Target, a SLOG family protein from Actinomycetes: MTDRRILITGSRAWQNGGLIGELLGQQIAYLDAGGTLTVVHGACPRGADAHAAQWVEETAAFYSRPDLTAWRIVAEPHPALWRPAGVFDKAAGFRRNAEMVNLGADLVLAFIRDRSKGATHTAHLAVDAGLVLRVYRETSA

Starting binder, a nanobody (VHH): QVQLVESGGGVVQPGRSLRLSCAASGFTDSFYIDGWYRQAPGKQRELVASIASTGGITNYADSVKGRFTISRDNSKNTMYLQMNSLKPEDTAVYYCARFVFSSSSPGGPIDYWGQGTQVTVSS

A model of the two together, with the target as the first chain:
């Protein structure tokens, strides 16, 4: 039984949620019957993470119908611990991103709007870890 | 009008083969996943095999691996399920389905289904 684990990293300003959904849908093609697609993301309430989370919620509901039990679609959110001792830690997002990369993935999809530092850093970590990486870009024009 | 039409079902003895076809018309989407599902009486509909629109990527239920082959002929807009070494437990109504993933439908896939074709494997 083949499962897929996809790491989403991206800008909090990323606009094109349709592209994220289309690319994640392509990963369903790799699943055997009964297989699970796990979408790993940083749980940011905006941007690429939010688009991925919404796509997972809607697609999981679609495939969970009693008459259509083909694939499981699940999210694995990794929220950053911004106040570990009650004090804001501006590095918490980078540590969370490193944690996600270290857990591994079959594919990393990076959605970089303009020159987002966080998404760019996670993409570099993915390359250093030997993960397969695809980068998608948009600009505010 | 979009449409999926199955053909090729029938009654066969165990160990024989059947080839199912699913002709697609009216679709304009660039990415989709086609699949064969089956439903035996009193059971849930289960995925048997799938094939991506971009070709090459095929997947199977464990119960049919090595016996069934899904394929596509894009010049005819048709996908096929070659079912070899059929067993009584393969008896079901077989449906072809298309799941469309596009940027114009951000709420997950849109599903399309054929009418179903009966496959009966009995001695």
């Amino acid at each position: 039984m083949t499962d897929r684990r996809i790491l989403i990293t991206g800008s909090r300003a990323w606009q094109n949620g349709g592209l994220i959904g289309e690319l994640l849908g392509q990963q369903i093609a790799y699943l055997d019957a009964g297989g699970t697609l796990t979408v790993v993301h940083g749980a940011c309430p905006r941007g690429a993470d939010a688009h991925a989370a919404q796509w997972v919620e809607e697609t999981a509901a679609f495939y969970s119908r009693p008459d259509l039990t083909a694939w499981r679609i699940v999210a694995e959110p990794h929220p950053a611990l911004w106040r570990p001792a009650g004090v804001f830690d501006k590095a918490a997002g980078f540590r969370r991103n490193a944690e996600m990369v270290n857990l591994g993935a079959d594919l990393v999809l990076a959605f970089i709007r303009d020159r987002s530092k966080g998404a760019t850093h996670t993409a570099h970590l993915a390359v250093d870890a030997g993960l397969v990486l695809r980068v998608y870009r948009e600009t505010s024009a | 009008q979009v449409q999926l039409v199955e053909s090729g079902g029938g009654v066969v003895q165990p160990g024989r083969s059947l080839r199912l076809s699913c002709a697609a018309s009216g679709f304009t989407d660039s990415f989709y996943i086609d699949g064969w599902y089956r439903q035996a009486p009193g059971k849930q509909r289960e995925l048997v095999a799938s094939i991506a629109s971009t070709g090459g990527i095929t997947n199977y239920a464990d119960s049919v691996k090595g016996r069934f082959t899904i394929s596509r002929d894009n010049s005819k807009n048709t996908m096929y399920l070659q079912m070899n070494s059929l067993k009584p437990e393969d008896t079901a109504v077989y449906y072809c389905a298309r799941f469309v993933f596009s940027s114009s439908s951000p709420g997950g896939p849109i599903d399309y289904w054929g009418q179903g074709t009966q496959v009966t494997v009995s001695s």

The site spans two helical stretches of the target, around Gly17 to Tyr30 and His51 to Tyr63, and the loops that follow them. The binder's CDR1 and CDR2 lie along the first stretch, CDR3 reaches both, and the framework meets the target loop from Pro66 to Trp71. Residues are numbered sequentially along each chain, not by an antibody scheme. Every structure and binding outcome here comes from computation, with no experimental measurement behind it.

The first design carries Gly108Ala in CDR3, where the glycine only grazes target Glu58 and Thr59. The mutation is predicted to boost binding, and this becomes the running best. Ala108 rests against target Glu58 and Phe62, and its backbone hydrogen-bonds to Glu58. The methyl group probably fills a small gap and steadies the loop, outweighing lost framework contacts with target Pro66 and Ala70.

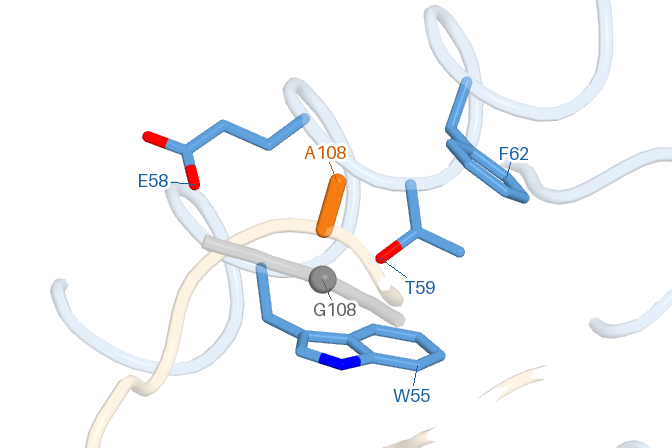
Gly108Ala beside target Trp55, Glu58, Thr59 and Phe62, with the old side chain gray, the new one orange and target residues blue. Each close-up shows one of several predicted models, with close polar atoms joined by dashes; only those that persist from model to model count as bonds in the text.

Next come Phe99Ile, Gly107Arg and Ala108Gly. Binder Phe99 lies against target Phe62, Tyr63 and Leu68, Gly107 skims Trp55 and Glu58, and Ala108 holds Glu58 and Phe62. Predicted binding is about the same, so the running best stands. Ile99 meets target Trp71, while Arg107 and Gly108 only brush Glu58. Binder Gln44 and Arg45 gain hydrogen bonds to the target loop, which may offset the loss of the alanine's contacts.

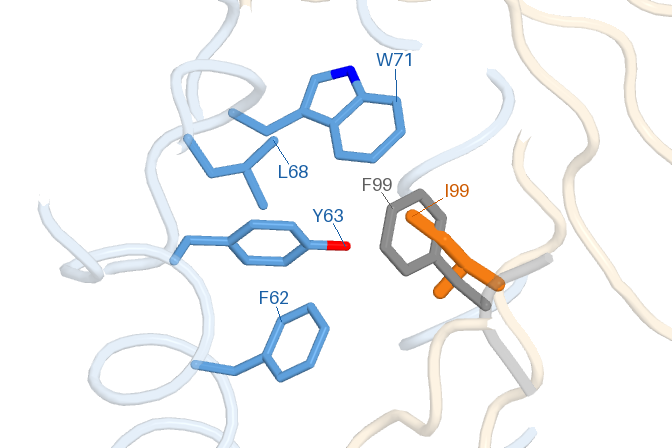
Phe99Ile among target Phe62, Tyr63, Leu68 and Trp71.

Asn59Ser, Phe99Thr and Gly107Arg are tried together. In CDR2, Asn59 hydrogen-bonds to the target backbone at Ala29 and Leu31 and contacts Leu31 and Asp32; binder Phe99 and Gly107 sit as before. This design is predicted to boost binding greatly, and all three mutations carry forward. Ser59 keeps the hydrogen bonds, while Thr99 and Arg107 hardly touch the target. Binder Gln44 now bonds to target Pro66 and Thr69, and Arg45 pairs backbones with target Asp67. A smaller residue at 99 may let the framework settle closer, though no mutation can be credited alone.

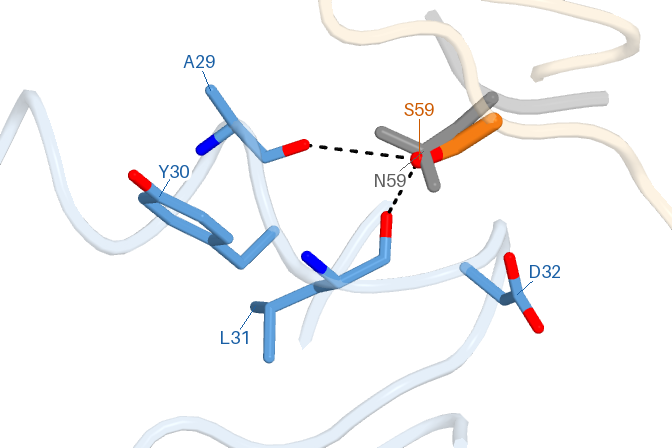
Asn59Ser next to target Ala29, Tyr30, Leu31 and Asp32.

Ser105Gly and Arg107Gly remove two CDR3 side chains, the first lightly touching target Gly17 and Gly18, the second Trp55, Glu58 and Thr59. The pair is predicted to leave binding essentially unchanged and is not kept. Gly107 makes a backbone hydrogen bond to target Glu58, and binder Ser50 reaches Trp71. Neither removed side chain seems essential in this setting.

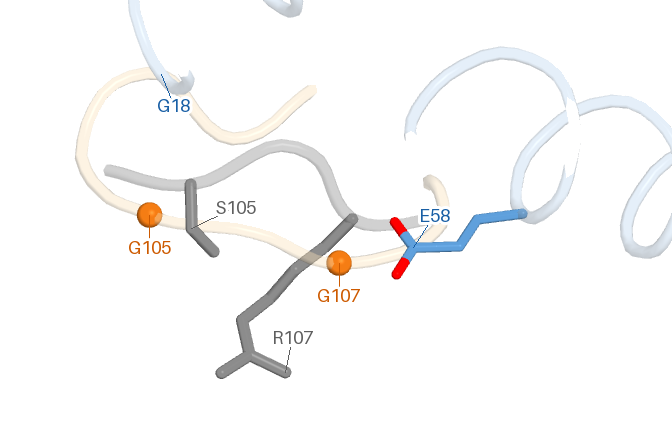
Arg107Gly and Ser105Gly near target Gly18 and Glu58.

Phe31His is paired with Asp111Leu. In CDR1, Phe31 covers target Gly25 and Gln26; in CDR3, Asp111 leans on target Phe62 and forms a salt bridge with Arg65. Together they are predicted to diminish binding sharply. His31 contacts target Glu22 and hydrogen-bonds to Gln26 but leaves Gly25, and Leu111 keeps Phe62 without the salt bridge. Uncovering the helix, losing the charge pair, or both could be responsible.

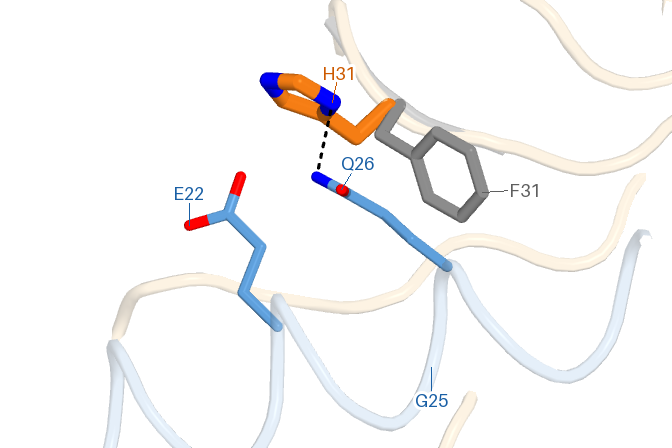
Phe31His with target Glu22, Gly25 and Gln26.

Thr99Arg changes a single CDR3 residue that just reaches target Tyr63. It is predicted to diminish binding severely. The complex cannot be modelled with confidence, so the new contacts are unknown. A long, charged side chain plausibly fits poorly beside this largely hydrophobic patch.

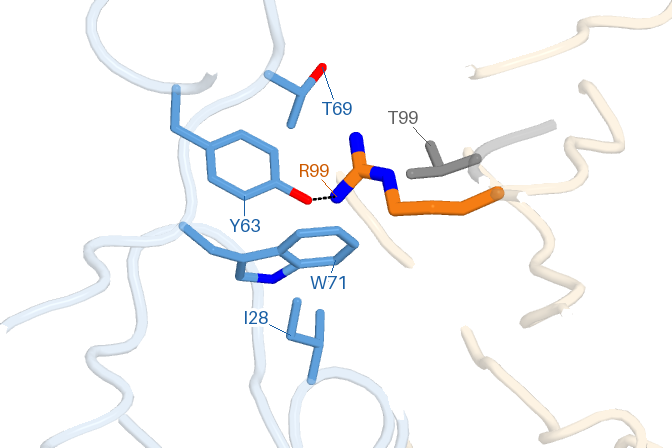
Thr99Arg with target Ile28, Tyr63, Thr69 and Trp71.

Another design combines Ile33Val, Thr99Ile and Pro106Ser. Ile33 of CDR1 nestles among target Ile28, Ala29 and Trp71, Thr99 grazes Tyr63, and Pro106 of CDR3 rests on Gly17 and Trp55. Predicted binding is greatly diminished. Ile99 gains target Phe62 and Tyr63, but Val33 and Ser106 make only glancing contacts, and binder Arg45 loses its bond to Asp67. Shortening residue 33 may leave a hydrophobic hollow unfilled, although its effect is not isolated.

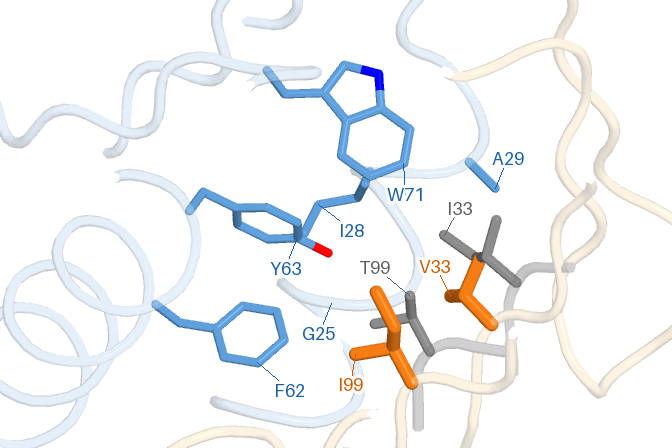
Ile33Val and Thr99Ile amid target Ile28, Ala29, Phe62, Tyr63 and Trp71.

Phe31Leu and Ile33Gln both alter CDR1, where Phe31 lies over target Gly25 and Gln26 and Ile33 meets Ile28, Ala29 and Trp71. The combination is predicted to diminish binding by a wide margin, and no reliable binding geometry emerges. A flat ring probably suits the surface over a helical glycine, and a polar amide is an unlikely match for the greasy patch next to it.

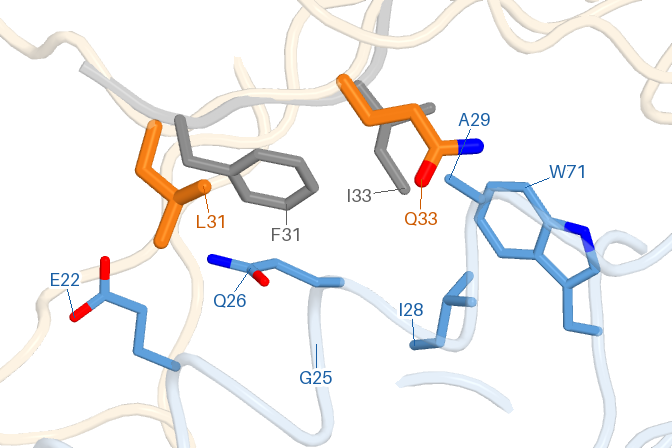
Ile33Gln and Phe31Leu laid onto the earlier design's pose, near target Gly25, Gln26, Ile28, Ala29 and Trp71.

Thr99Ala, Pro106Ala and Asp111Trp follow. On the target, the threonine skims Tyr63, the proline touches Gly17 and Trp55, and the aspartate engages Phe62 and Arg65. These mutations are predicted to diminish binding heavily. Ala99 has no stable contact, Ala106 brushes target Glu58, and Trp111 lies against Phe62 and Tyr63. The added aromatic contact apparently cannot repay the losses, which again include the salt bridge.

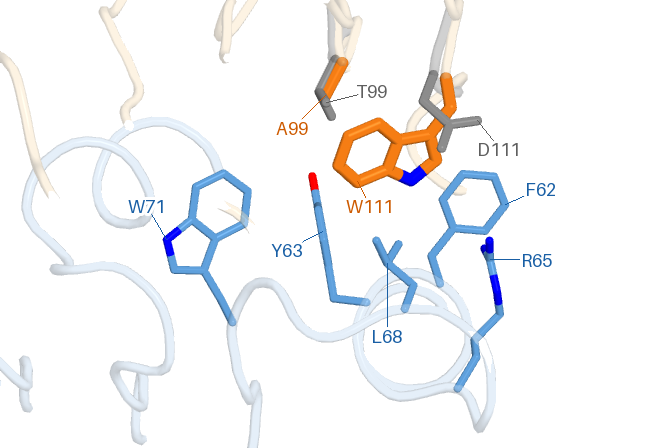
Asp111Trp and Thr99Ala with target Phe62, Tyr63, Arg65, Leu68 and Trp71.

Pro109Leu replaces a CDR3 proline seated on target Thr59 and Phe62. On its own, it is predicted to diminish binding steeply. Leu109 keeps both partners and adds target Tyr63, so the contacts do not explain the drop. Proline restricts the backbone, and that may hold the loop in a useful shape.

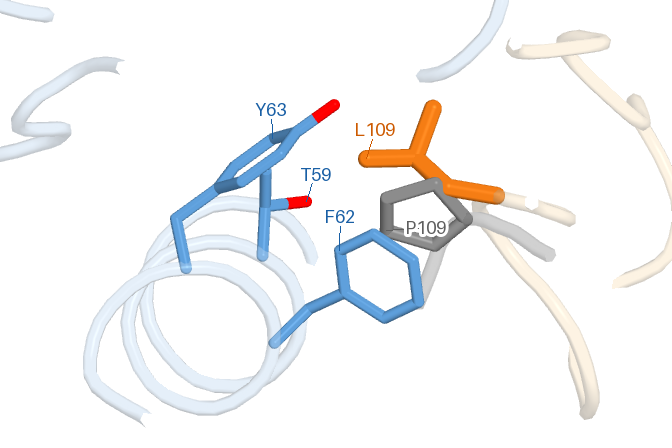
Pro109Leu against target Thr59, Phe62 and Tyr63.

In Ala108Asn, the original alanine touches target Glu58 and hydrogen-bonds to it through the backbone. The change is predicted to diminish binding greatly. Asn108 loses that bond and scarcely reaches Glu58, and binder Ile57 comes off target Ala29, though Ser103 gains a bond to Glu22. The space probably accepts a methyl group more readily than a larger, polar amide.

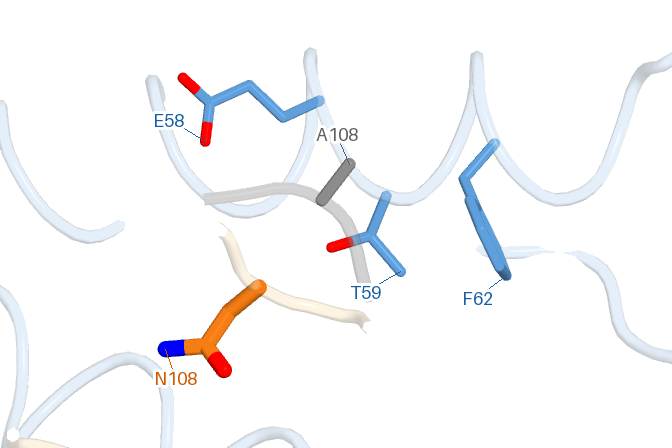
Ala108Asn beside target Glu58, Thr59 and Phe62.

Ser30Gly is combined with Pro106Ala. Ser30 in CDR1 has no lasting target contact, while Pro106 rests on target Gly17 and Trp55. The design is predicted to boost binding and becomes the running best. The new residues touch only faintly, Gly30 at target Glu22 and Ala106 at Gln54 and Glu58. Elsewhere, binder Ser50 gains target Trp71 and Thr99 gains Phe62. The benefit may come from the loops resettling, and it cannot be assigned to either mutation.

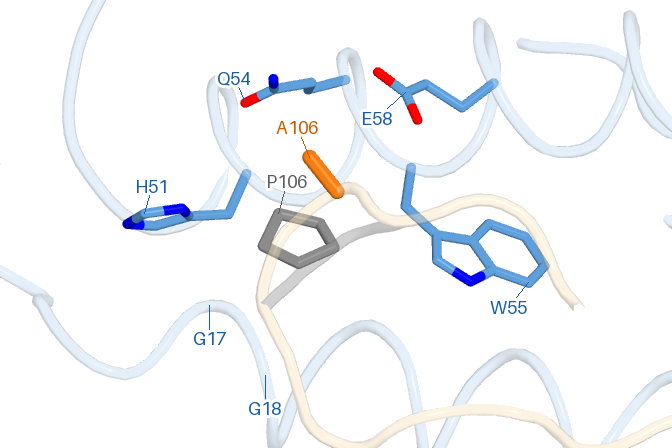
Pro106Ala among target Gly17, Gly18, His51, Gln54, Trp55 and Glu58.

On this background, Pro109Ile exchanges the proline on target Thr59 and Phe62 for a branched side chain. Binding is predicted to diminish sharply. Ile109 retains both contacts, but binder Ala108 loses its hydrogen bond to target Glu58, binder Tyr60 its bond to target Ala33, and binder Ile33 its contact with target Trp71. Such scattered losses suggest a shift in how the whole nanobody sits.

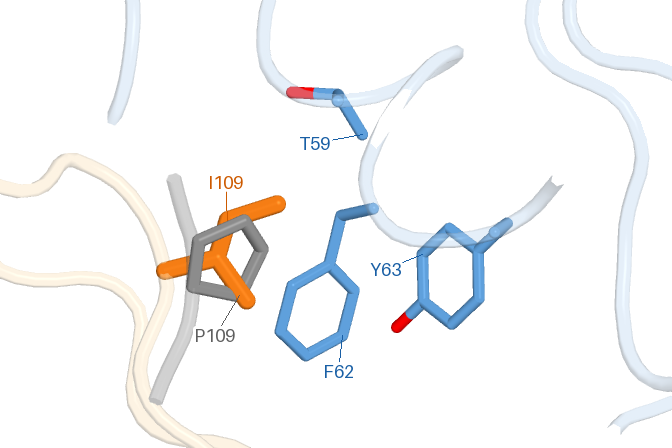
Pro109Ile with target Thr59, Phe62 and Tyr63.

Ser105Val, Arg107Leu and Pro109Tyr all fall in CDR3. In the running best, Ser105 contacts target Gly17 and hydrogen-bonds to His51, Arg107 grazes Glu58, and Pro109 sits on Thr59 and Phe62. The set is predicted to diminish binding severely. Tyr109 keeps the proline's partners and hydrogen-bonds to target Trp55 and Thr59, but Val105 disengages, and the links from Ala108 to target Glu58 and from Ile33 to Trp71 disappear. The new bonds may come at the expense of the loop's fit.

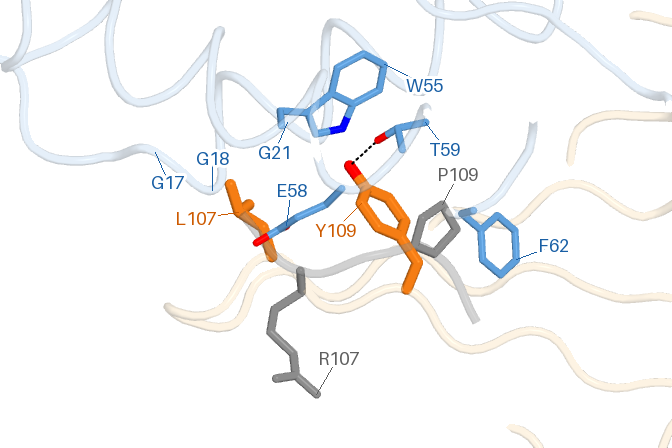
Pro109Tyr and Arg107Leu near target Gly17, Trp55, Glu58, Thr59 and Phe62.

Ser50Trp and Ser105Asn enlarge two serines, one in CDR2 against target Trp71 and one at target Gly17 and His51. They are predicted to diminish binding greatly, and the binder's placement is too uncertain for contacts to be read. Crowding between the two tryptophans is a plausible cause, but the asparagine could also contribute.

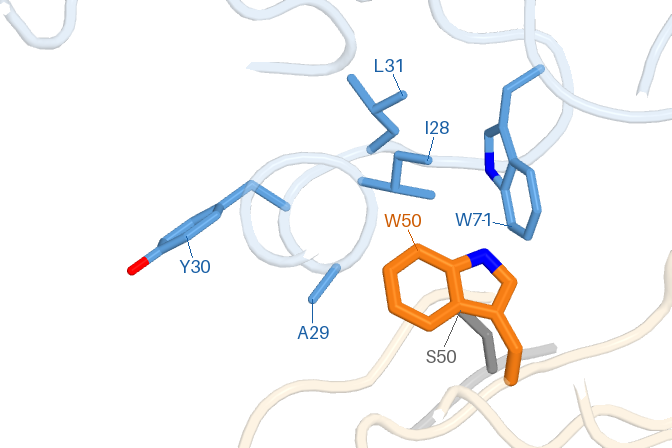
Ser50Trp with target Ile28, Ala29, Tyr30, Leu31 and Trp71.

Ala52Thr, Ala106Leu and Arg107Lys change lightly engaged residues: Ala52 of CDR2 is near target Ala29, Ala106 near Gln54 and Glu58, and Arg107 near Glu58. This design is predicted to diminish binding. Leu106 now presses on target Gln54 and the other two remain marginal, while binder Ile33 loses target Trp71. Added bulk may be nudging the binder off that patch.

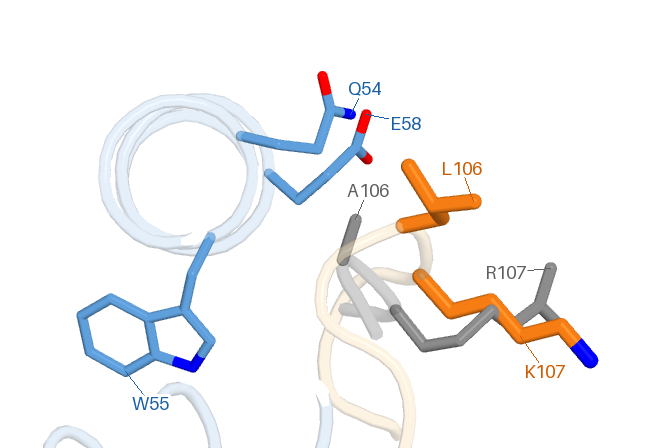
Ala106Leu and Arg107Lys beside target Gln54, Trp55 and Glu58.

Arg107Lys is then made alone, at the arginine that skims target Glu58. Predicted binding holds about level, and the running best keeps arginine. Lys107 only brushes target Gln54, Trp55 and Glu58. This position appears tolerant, which points to Thr52 or Leu106 as the source of the previous decline.

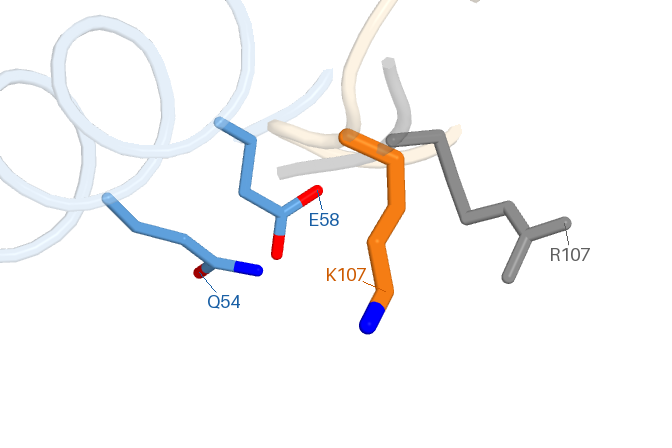
Arg107Lys near target Gln54 and Glu58.

Pro109Tyr and Asp111Lys replace the proline on target Thr59 and Phe62 and the aspartate that engages Phe62 and Arg65. The pair is predicted to diminish binding. Both new residues keep the nonpolar contacts, but the salt bridge is gone, as are the contacts of binder Ser50 with target Trp71 and Thr99 with Phe62. New contacts from binder Ser103 to target Glu22 and from Arg45 to Leu68 may cushion the loss of the proline and the charge pair.

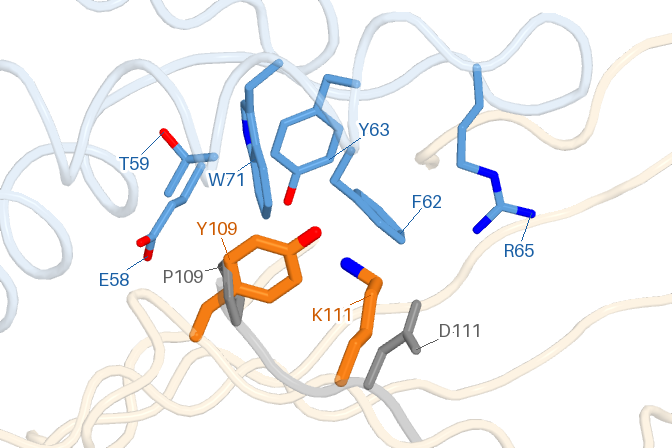
Pro109Tyr and Asp111Lys with target Thr59, Phe62, Tyr63 and Arg65.

The best design overall carries Ser30Gly, Asn59Ser, Phe99Thr, Pro106Ala, Gly107Arg and Gly108Ala. Together these are predicted to boost binding greatly over the start, and the interface is modelled with confidence.

Its sequence: QVQLVESGGGVVQPGRSLRLSCAASGFTDGFYIDGWYRQAPGKQRELVASIASTGGITSYADSVKGRFTISRDNSKNTMYLQMNSLKPEDTAVYYCARTVFSSSSARAPIDYWGQGTQVTVSS

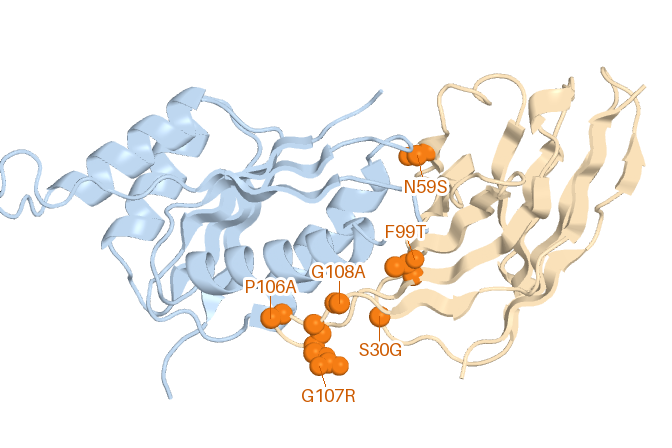
The whole final complex, with the target pale blue, the binder pale orange and side chains that differ from the start as orange spheres.

Along the target's first helix, the predictions favor hydrophobic cover. Binder Phe31 and Phe101 lie over target Gly25, Ile33 bridges Ile28, Ala29 and Trp71, and Ile57 meets Ala29 and Tyr30. Polar contacts flank this patch: binder Ser59 and Tyr60 bond to the target backbone, and binder Lys65 pairs with target Asp32. The framework also holds the target loop from Pro66 to Trp71, through hydrogen bonds from Gln44, Arg45 and Leu47 and the rings of Tyr37 and Trp113, although none of these was mutated.

Along the second helix, the predictions favor a compact CDR3, with alanine at 108 by target Glu58, proline at 109 on Thr59 and Phe62, and a modest, uncharged residue such as threonine at 99. Aspartate at 111, opposite target Arg65, and small residues at 50, 52, 105 and 106 also appear preferred, though that evidence comes from combined mutations. Position 107 is permissive. The changes to avoid are replacing Pro109, putting arginine at 99 or asparagine at 108, and probably breaking the Asp111 salt bridge or making 31 and 33 smaller or more polar. At this site, a bulkier side chain that touches more of the target often comes with weaker predicted binding.